The target is a YdhG-like domain-containing protein.

Target sequence: MSPIEEYIKNAPKNQQEMLNSMYYLLKNELCDANEKISYGMPTFYLDENIVHFAGMKNHLGFYPTPGPIAEFSIQLKDYKTSKGAIQFPYDQKLPEDLIKSIITFRKQEILNGKSSD

Starting binder sequence: MKLTKKERKKYEKIALKRFKKEAKKYGLTKDVYEEAKEAFKNYLYLYGVEESEKVIDKFVRGWKDLLQ

A model of the two together, with the target as the first chain:
């Protein structure tokens, strides 16, 4: 059992549906990435951390780093955001297409950093 | 180390007090502190007090760097 699956299994019942939805979305989009817990958060990584997420009391916290949040600021206008965080309330469905777009952009950031030499 | 439920609760309170002190030391804003504290409570539950106390500084700094 991955550490993220254990995290979700031990999360409050009301959080588990959205945590699982995020987990399998990320697992599909980042199928080559490794999984760990960093700073108490489910984390997908390769050479560096790609994204984190966490179950909070009233929302799922998504932490794709500041670049994607800045890039998708218009599409994120209806969500509570900060420099490095997006909040997904448990009483709404995850915006899966938007999250996929964010992940695609994040993957390109990482690749561009490696190839810019 | 095996602890009774009462002893575990006692040491969890101490760890949370230390976490709050570190958060104040590094200047976590209210919203970042509350989010980081929830994550640290989950870490305490999953990994226990001894392992969690070892990482308080790194945990606080990591959350600050992510969100501030």

All structures and outcomes here are computed rather than measured, so real binding may differ.

## Candidate 1

Binder W63 hydrogen-bonds to the target's Y39 backbone and touches its M41 and Y63, while binder L67 meets target Y63, G84 and A85. What does W63I/L67Q do?

Predicted binding is far weaker, with no reliable placement of the binder. Lost hydrophobic packing is a likely cause, though either mutation could be responsible.

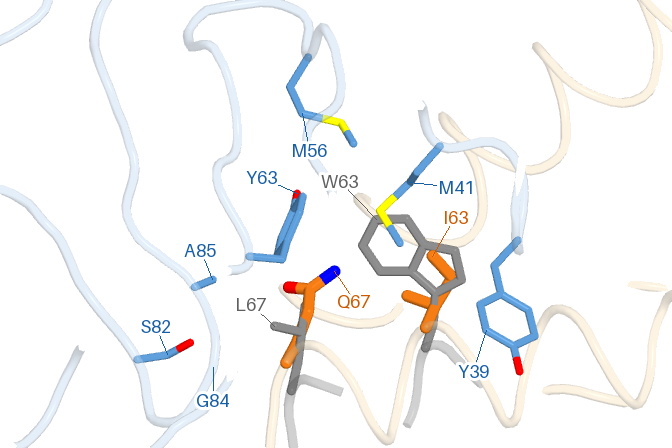
W63I/L67Q overlaid on the earlier pose near target Y39, M41 and Y63, with old side chains gray, new ones orange and target residues blue. These views use one predicted model apiece and draw its polar contacts as dashes; the text goes by what most predictions agree on, which may be fewer bonds.

## Candidate 2

Binder E38 touches target M56 and hydrogen-bonds to the K57 backbone, while binder Q68 grazes target K83. How does E38R/Q68L rank?

It ranks lower, and the binding arrangement becomes uncertain. Arginine may suit the neighborhood of target K57 poorly, but its effect is not isolated.

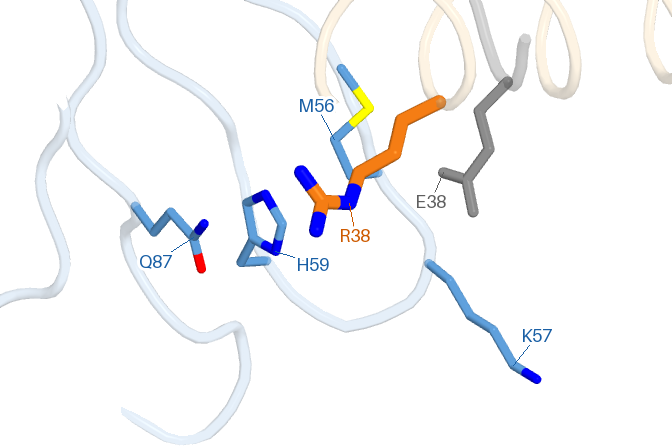
E38R beside target M56 and K57.

## Candidate 3

Binder E51 has no consistent target contact, and G62 only brushes target Y39. Does E51V/G62I matter?

The rank is essentially unchanged, so the start remains the working design. Binder I62 rests against target Y39 and binder Y47 reaches I37, while target G84 trades packing with binder L67 for a backbone hydrogen bond with L66. Added contacts need not improve a design.

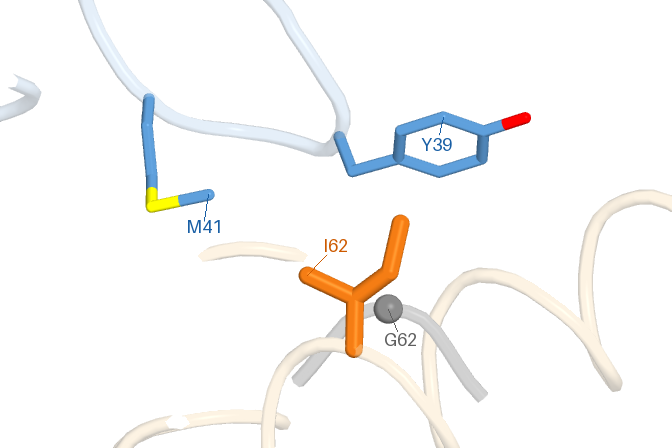
G62I near target Y39 and M41.

## Candidate 4

Binder N42 skims target Y7 and G55, and binder L46 lies against target Y7 and N10. What follows from N42G/L46F?

The pair is expected to hurt. F46 keeps the same partners, while G42 has no lasting contact. Glycine may destabilize the binder's second helix, though the contacts explain little.

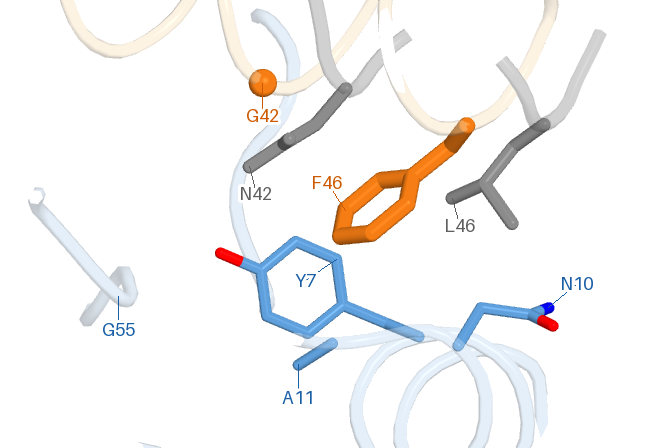
N42G/L46F with target Y7, N10 and G55.

## Candidate 5

F59, in the binder's third helix, sits against target Y39 and G40. How does F59I compare?

Predicted binding is stronger, and this becomes the working design. I59 retains target Y39. Binder A39 and Y43 gain packing against target G40 and I37, respectively, and binder N42 hydrogen-bonds to Y7, although E38 loses its bond to target K57. A smaller side chain may let the neighboring helix settle closer.

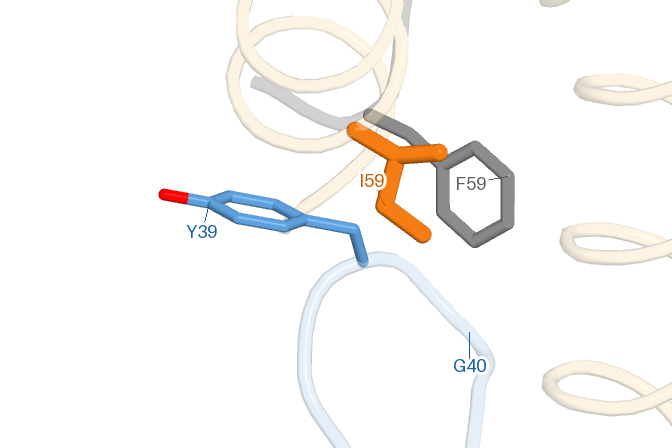
F59I beside target Y39 and G40.

## Candidate 6

Binder E38 now touches only target M56, and binder A39 meets target G40. Should E38Y/A39N help or hurt?

It is expected to help, and both mutations carry forward. Y38 hydrogen-bonds to target Q15 and lies against M56 and K57. Binder N39 keeps G40 and bonds to the target's Y39 backbone. These gains apparently outweigh contacts lost by binder N42, Y43 and Y45.

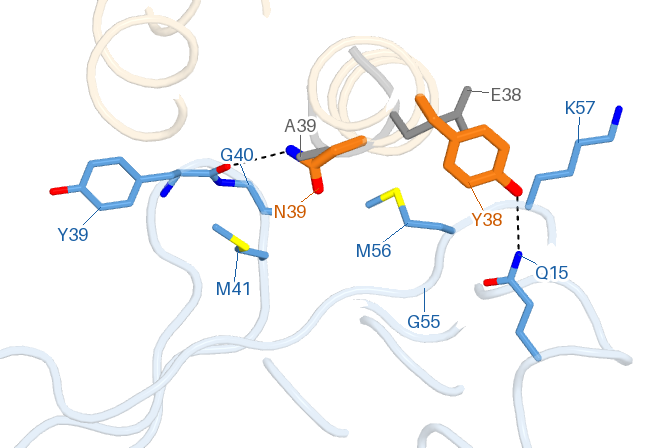
E38Y/A39N among target Q15, Y39, G40, M56 and K57.

## Candidate 7

Binder N39 engages the target's Y39 backbone and G40, while binder Y45 has no steady partner. Where does N39A/Y45K rank?

It ranks higher and becomes the working design. A39 keeps only G40, and K45 has no steady partner either. Binder Y38 adds target G55, and Y43 regains target I37. Alanine may allow a closer fit, though lysine's charge could also contribute.

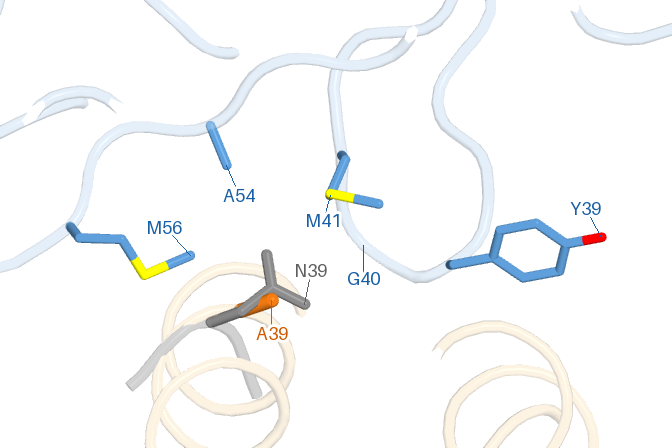
N39A near target Y39, G40 and M41.

## Candidate 8

Binder N42 lightly touches target Y7 and G55, while binder I59 leans on target Y39. What is expected of N42S/I59T?

Predicted binding is stronger, and both mutations are kept. S42 grazes Y7 and T59 still meets Y39. Binder E35 gains packing with target Y63 but loses a hydrogen bond to H59. Smaller side chains may ease the fit, but neither mutation can be credited alone.

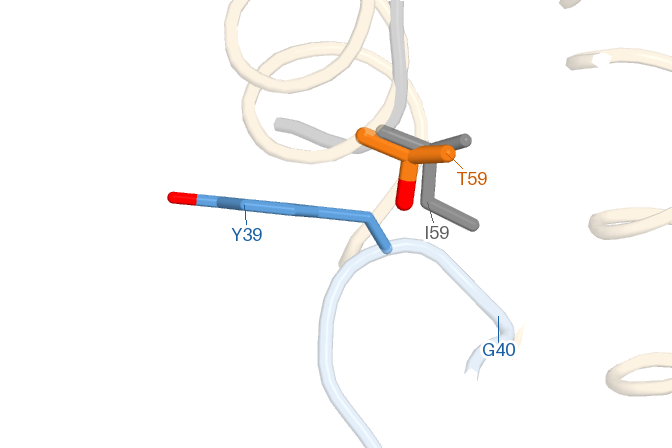
I59T beside target Y39 and G40.

## Candidate 9

Binder L46 contacts target E6, Y7 and N10. Binder W63 bonds to the target's Y39 backbone and touches its M41, M56 and Y63. How does L46H/W63Y fare?

It ranks far worse. The histidine keeps only N10, and the new tyrosine only M41 and M56. Binder E35, Y38 and A39 lose packing too, despite gains elsewhere. Tyrosine probably cannot place its hydrogen-bond donor where tryptophan does, and histidine may add to the cost.

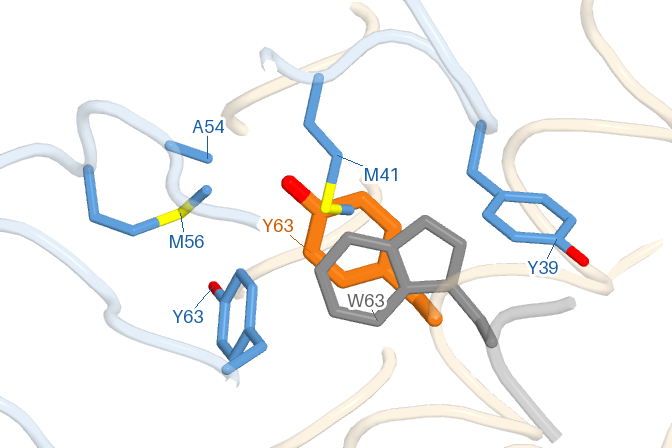
W63Y among target Y39, M41, M56 and Y63.

## Candidate 10

Binder A39 rests on target G40, and binder K45 makes no regular contact. What happens with A39H/K45Y?

Predicted binding is weaker. H39 touches target G40, M41, A54 and M56 and hydrogen-bonds to Y63. However, binder Y38 loses its Q15 bond and its G55 and K57 packing, bonding to the K57 backbone instead, and binder K58 nears the like-charged target K36. Histidine's bulk may shift the helix, though restoring Y45 could also matter.

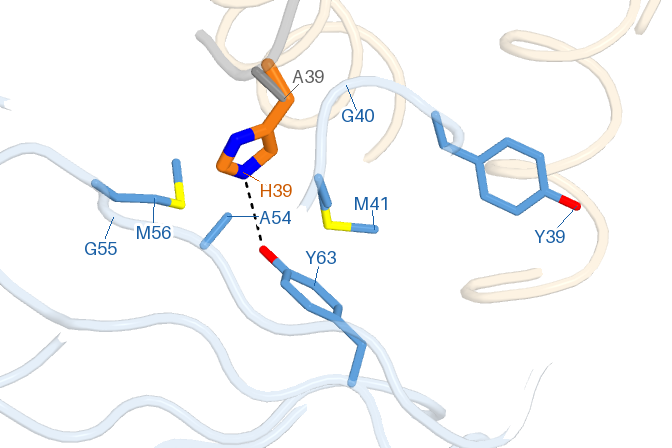
A39H with target G40, M41, M56 and Y63.

## Candidate 11

Binder Y38 bonds to target Q15 and covers G55, M56 and K57, while binder L66 touches target Y39 and H52. How does Y38L/L66R rank?

It ranks far lower, and no dependable complex emerges. Leucine cannot make tyrosine's hydrogen bond, and arginine brings charge to a packing site, so either could be at fault.

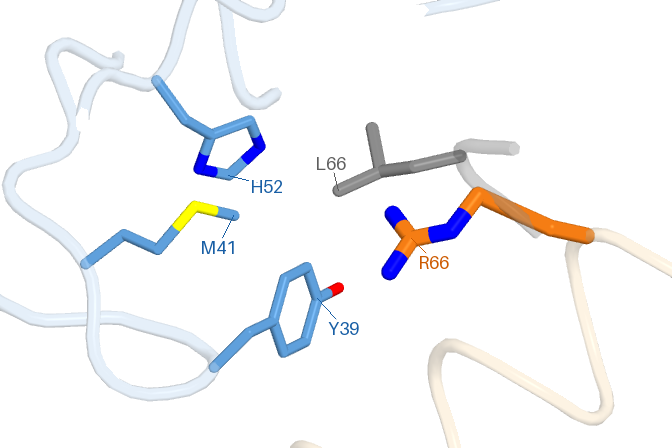
L66R overlaid on the earlier pose near target Y39 and H52.

## Candidate 12

Binder W63 links the target's Y39 backbone with its M41, M56 and Y63. What does W63L do alone?

It is expected to hurt. Leucine touches target Y39 and M41 but gives up the hydrogen bond, M56 and Y63. New contacts from binder E35 and L66 apparently fail to compensate, suggesting that hydrophobicity alone cannot replace tryptophan's broad ring and NH donor.

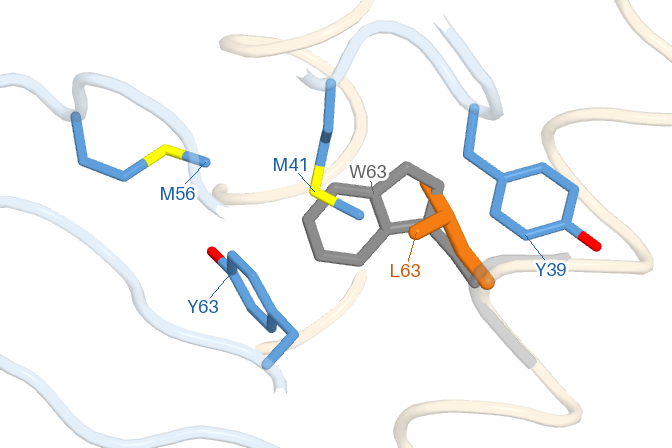
W63L among target Y39, M41, M56 and Y63.

## Candidate 13

Binder E35 touches target M56 and Y63, hydrogen-bonding to the latter, and binder L67 meets target Y63, G84 and A85. What about E35N/L67V?

Predicted binding is much weaker, and the binder's position is unresolved. Both replacements are shorter and may fall short of target Y63, but their effects cannot be separated.

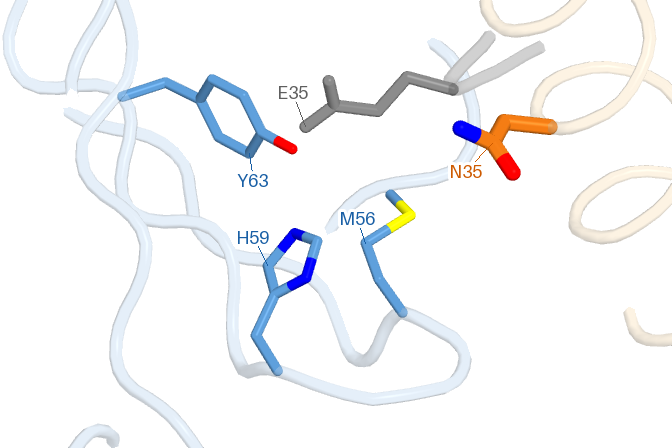
E35N overlaid on the earlier pose near target M56, H59 and Y63.

## Candidate 14

Binder Y43 lies over target I37 and G40, and binder L66 against target Y39 and H52. How does Y43R/L66I compare?

It ranks worse. R43 only brushes those partners, while I66 keeps its own and adds target Y63. Binder E35 loses packing with Y63, and Q68 its backbone bond to target K83. Losing the aromatic ring at binder position 43 plausibly contributes.

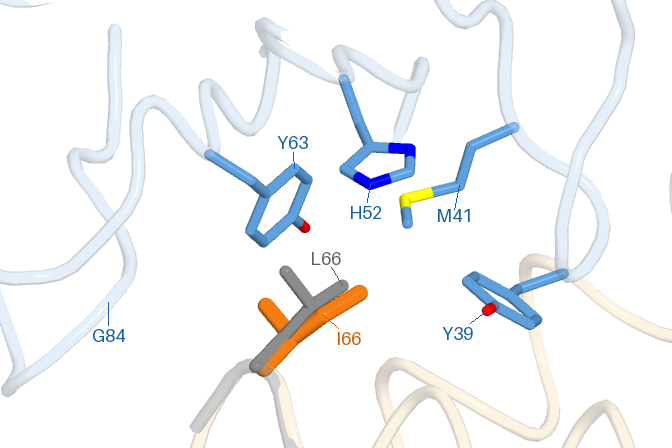
L66I beside target Y39, H52 and Y63.

## Candidate 15

Binder L67 nestles against target Y63, G84 and A85. What is the effect of L67R?

The candidate ranks far lower, with no trustworthy bound structure. This single mutation suggests that the patch accommodates a compact hydrophobic side chain much better than a long, charged one.

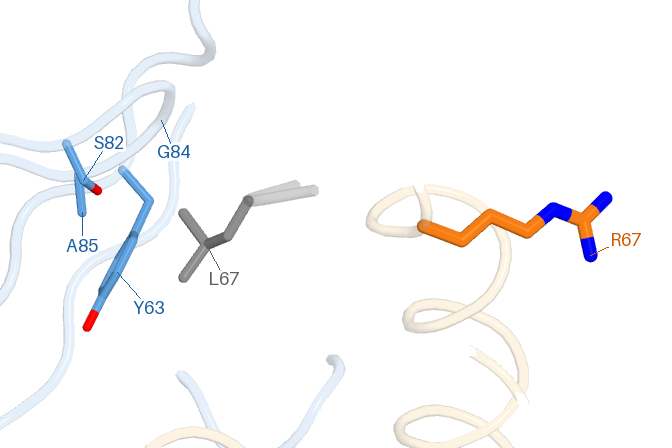
L67R overlaid on the earlier pose near target Y63, G84 and A85.

## Candidate 16

Binder L46 spans target E6, Y7 and N10, and binder K58 lies along target Y39. What comes of L46R/K58G?

Predicted binding is far weaker. R46 keeps only Y7, G58 scarcely reaches Y39, and binder E35, Y38 and A39 lose packing. Both helices probably sit less snugly, though each mutation's share is unknown.

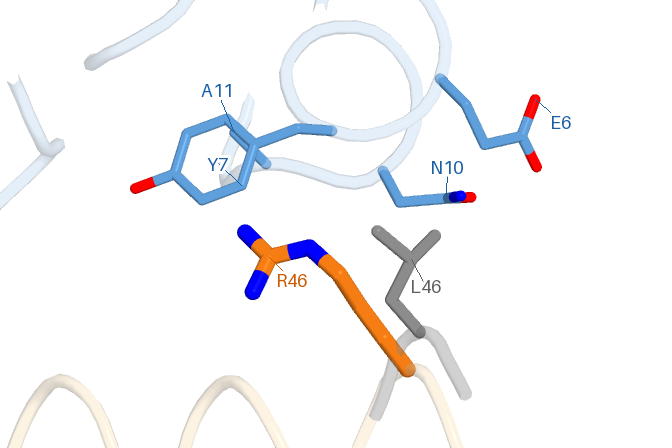
L46R near target E6, Y7 and N10.

## The best design

Candidate 8 ranks best overall, far above the start, and carries E38Y/N42S/Y45K/F59T. Its interface is confidently predicted.

Final sequence: MKLTKKERKKYEKIALKRFKKEAKKYGLTKDVYEEAKYAFKSYLKLYGVEESEKVIDKTVRGWKDLLQ

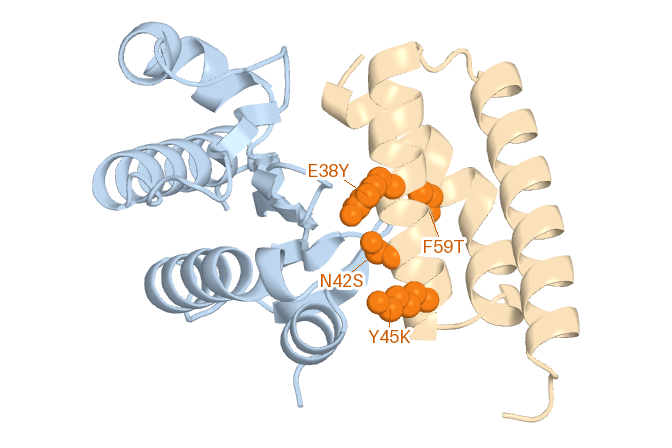
The final complex, with the target pale blue, the binder pale orange and side chains that differ from the start as orange spheres.

On the binder's third helix, the predictions favor tryptophan at 63, bonding to the target's Y39 backbone and covering its M41, M56 and Y63, and leucine at 67 against target Y63, G84 and A85. They also prefer something smaller than phenylalanine at 59. Single mutations support all three choices.

The other preferences rest on paired mutations. On the second helix, the predictions favor E35 and Y38 as hydrogen-bond partners for target Y63 and Q15, small residues at 39 and 42, aromatic Y43 over target I37, and leucine at 46 against target Y7 and N10. Binder K58 and L66 complete the packing around target Y39. The predictions disfavor arginine at 67 and smaller replacements for W63, and, less certainly, bulk at 39, arginine at other packing positions and new glycines within the helices.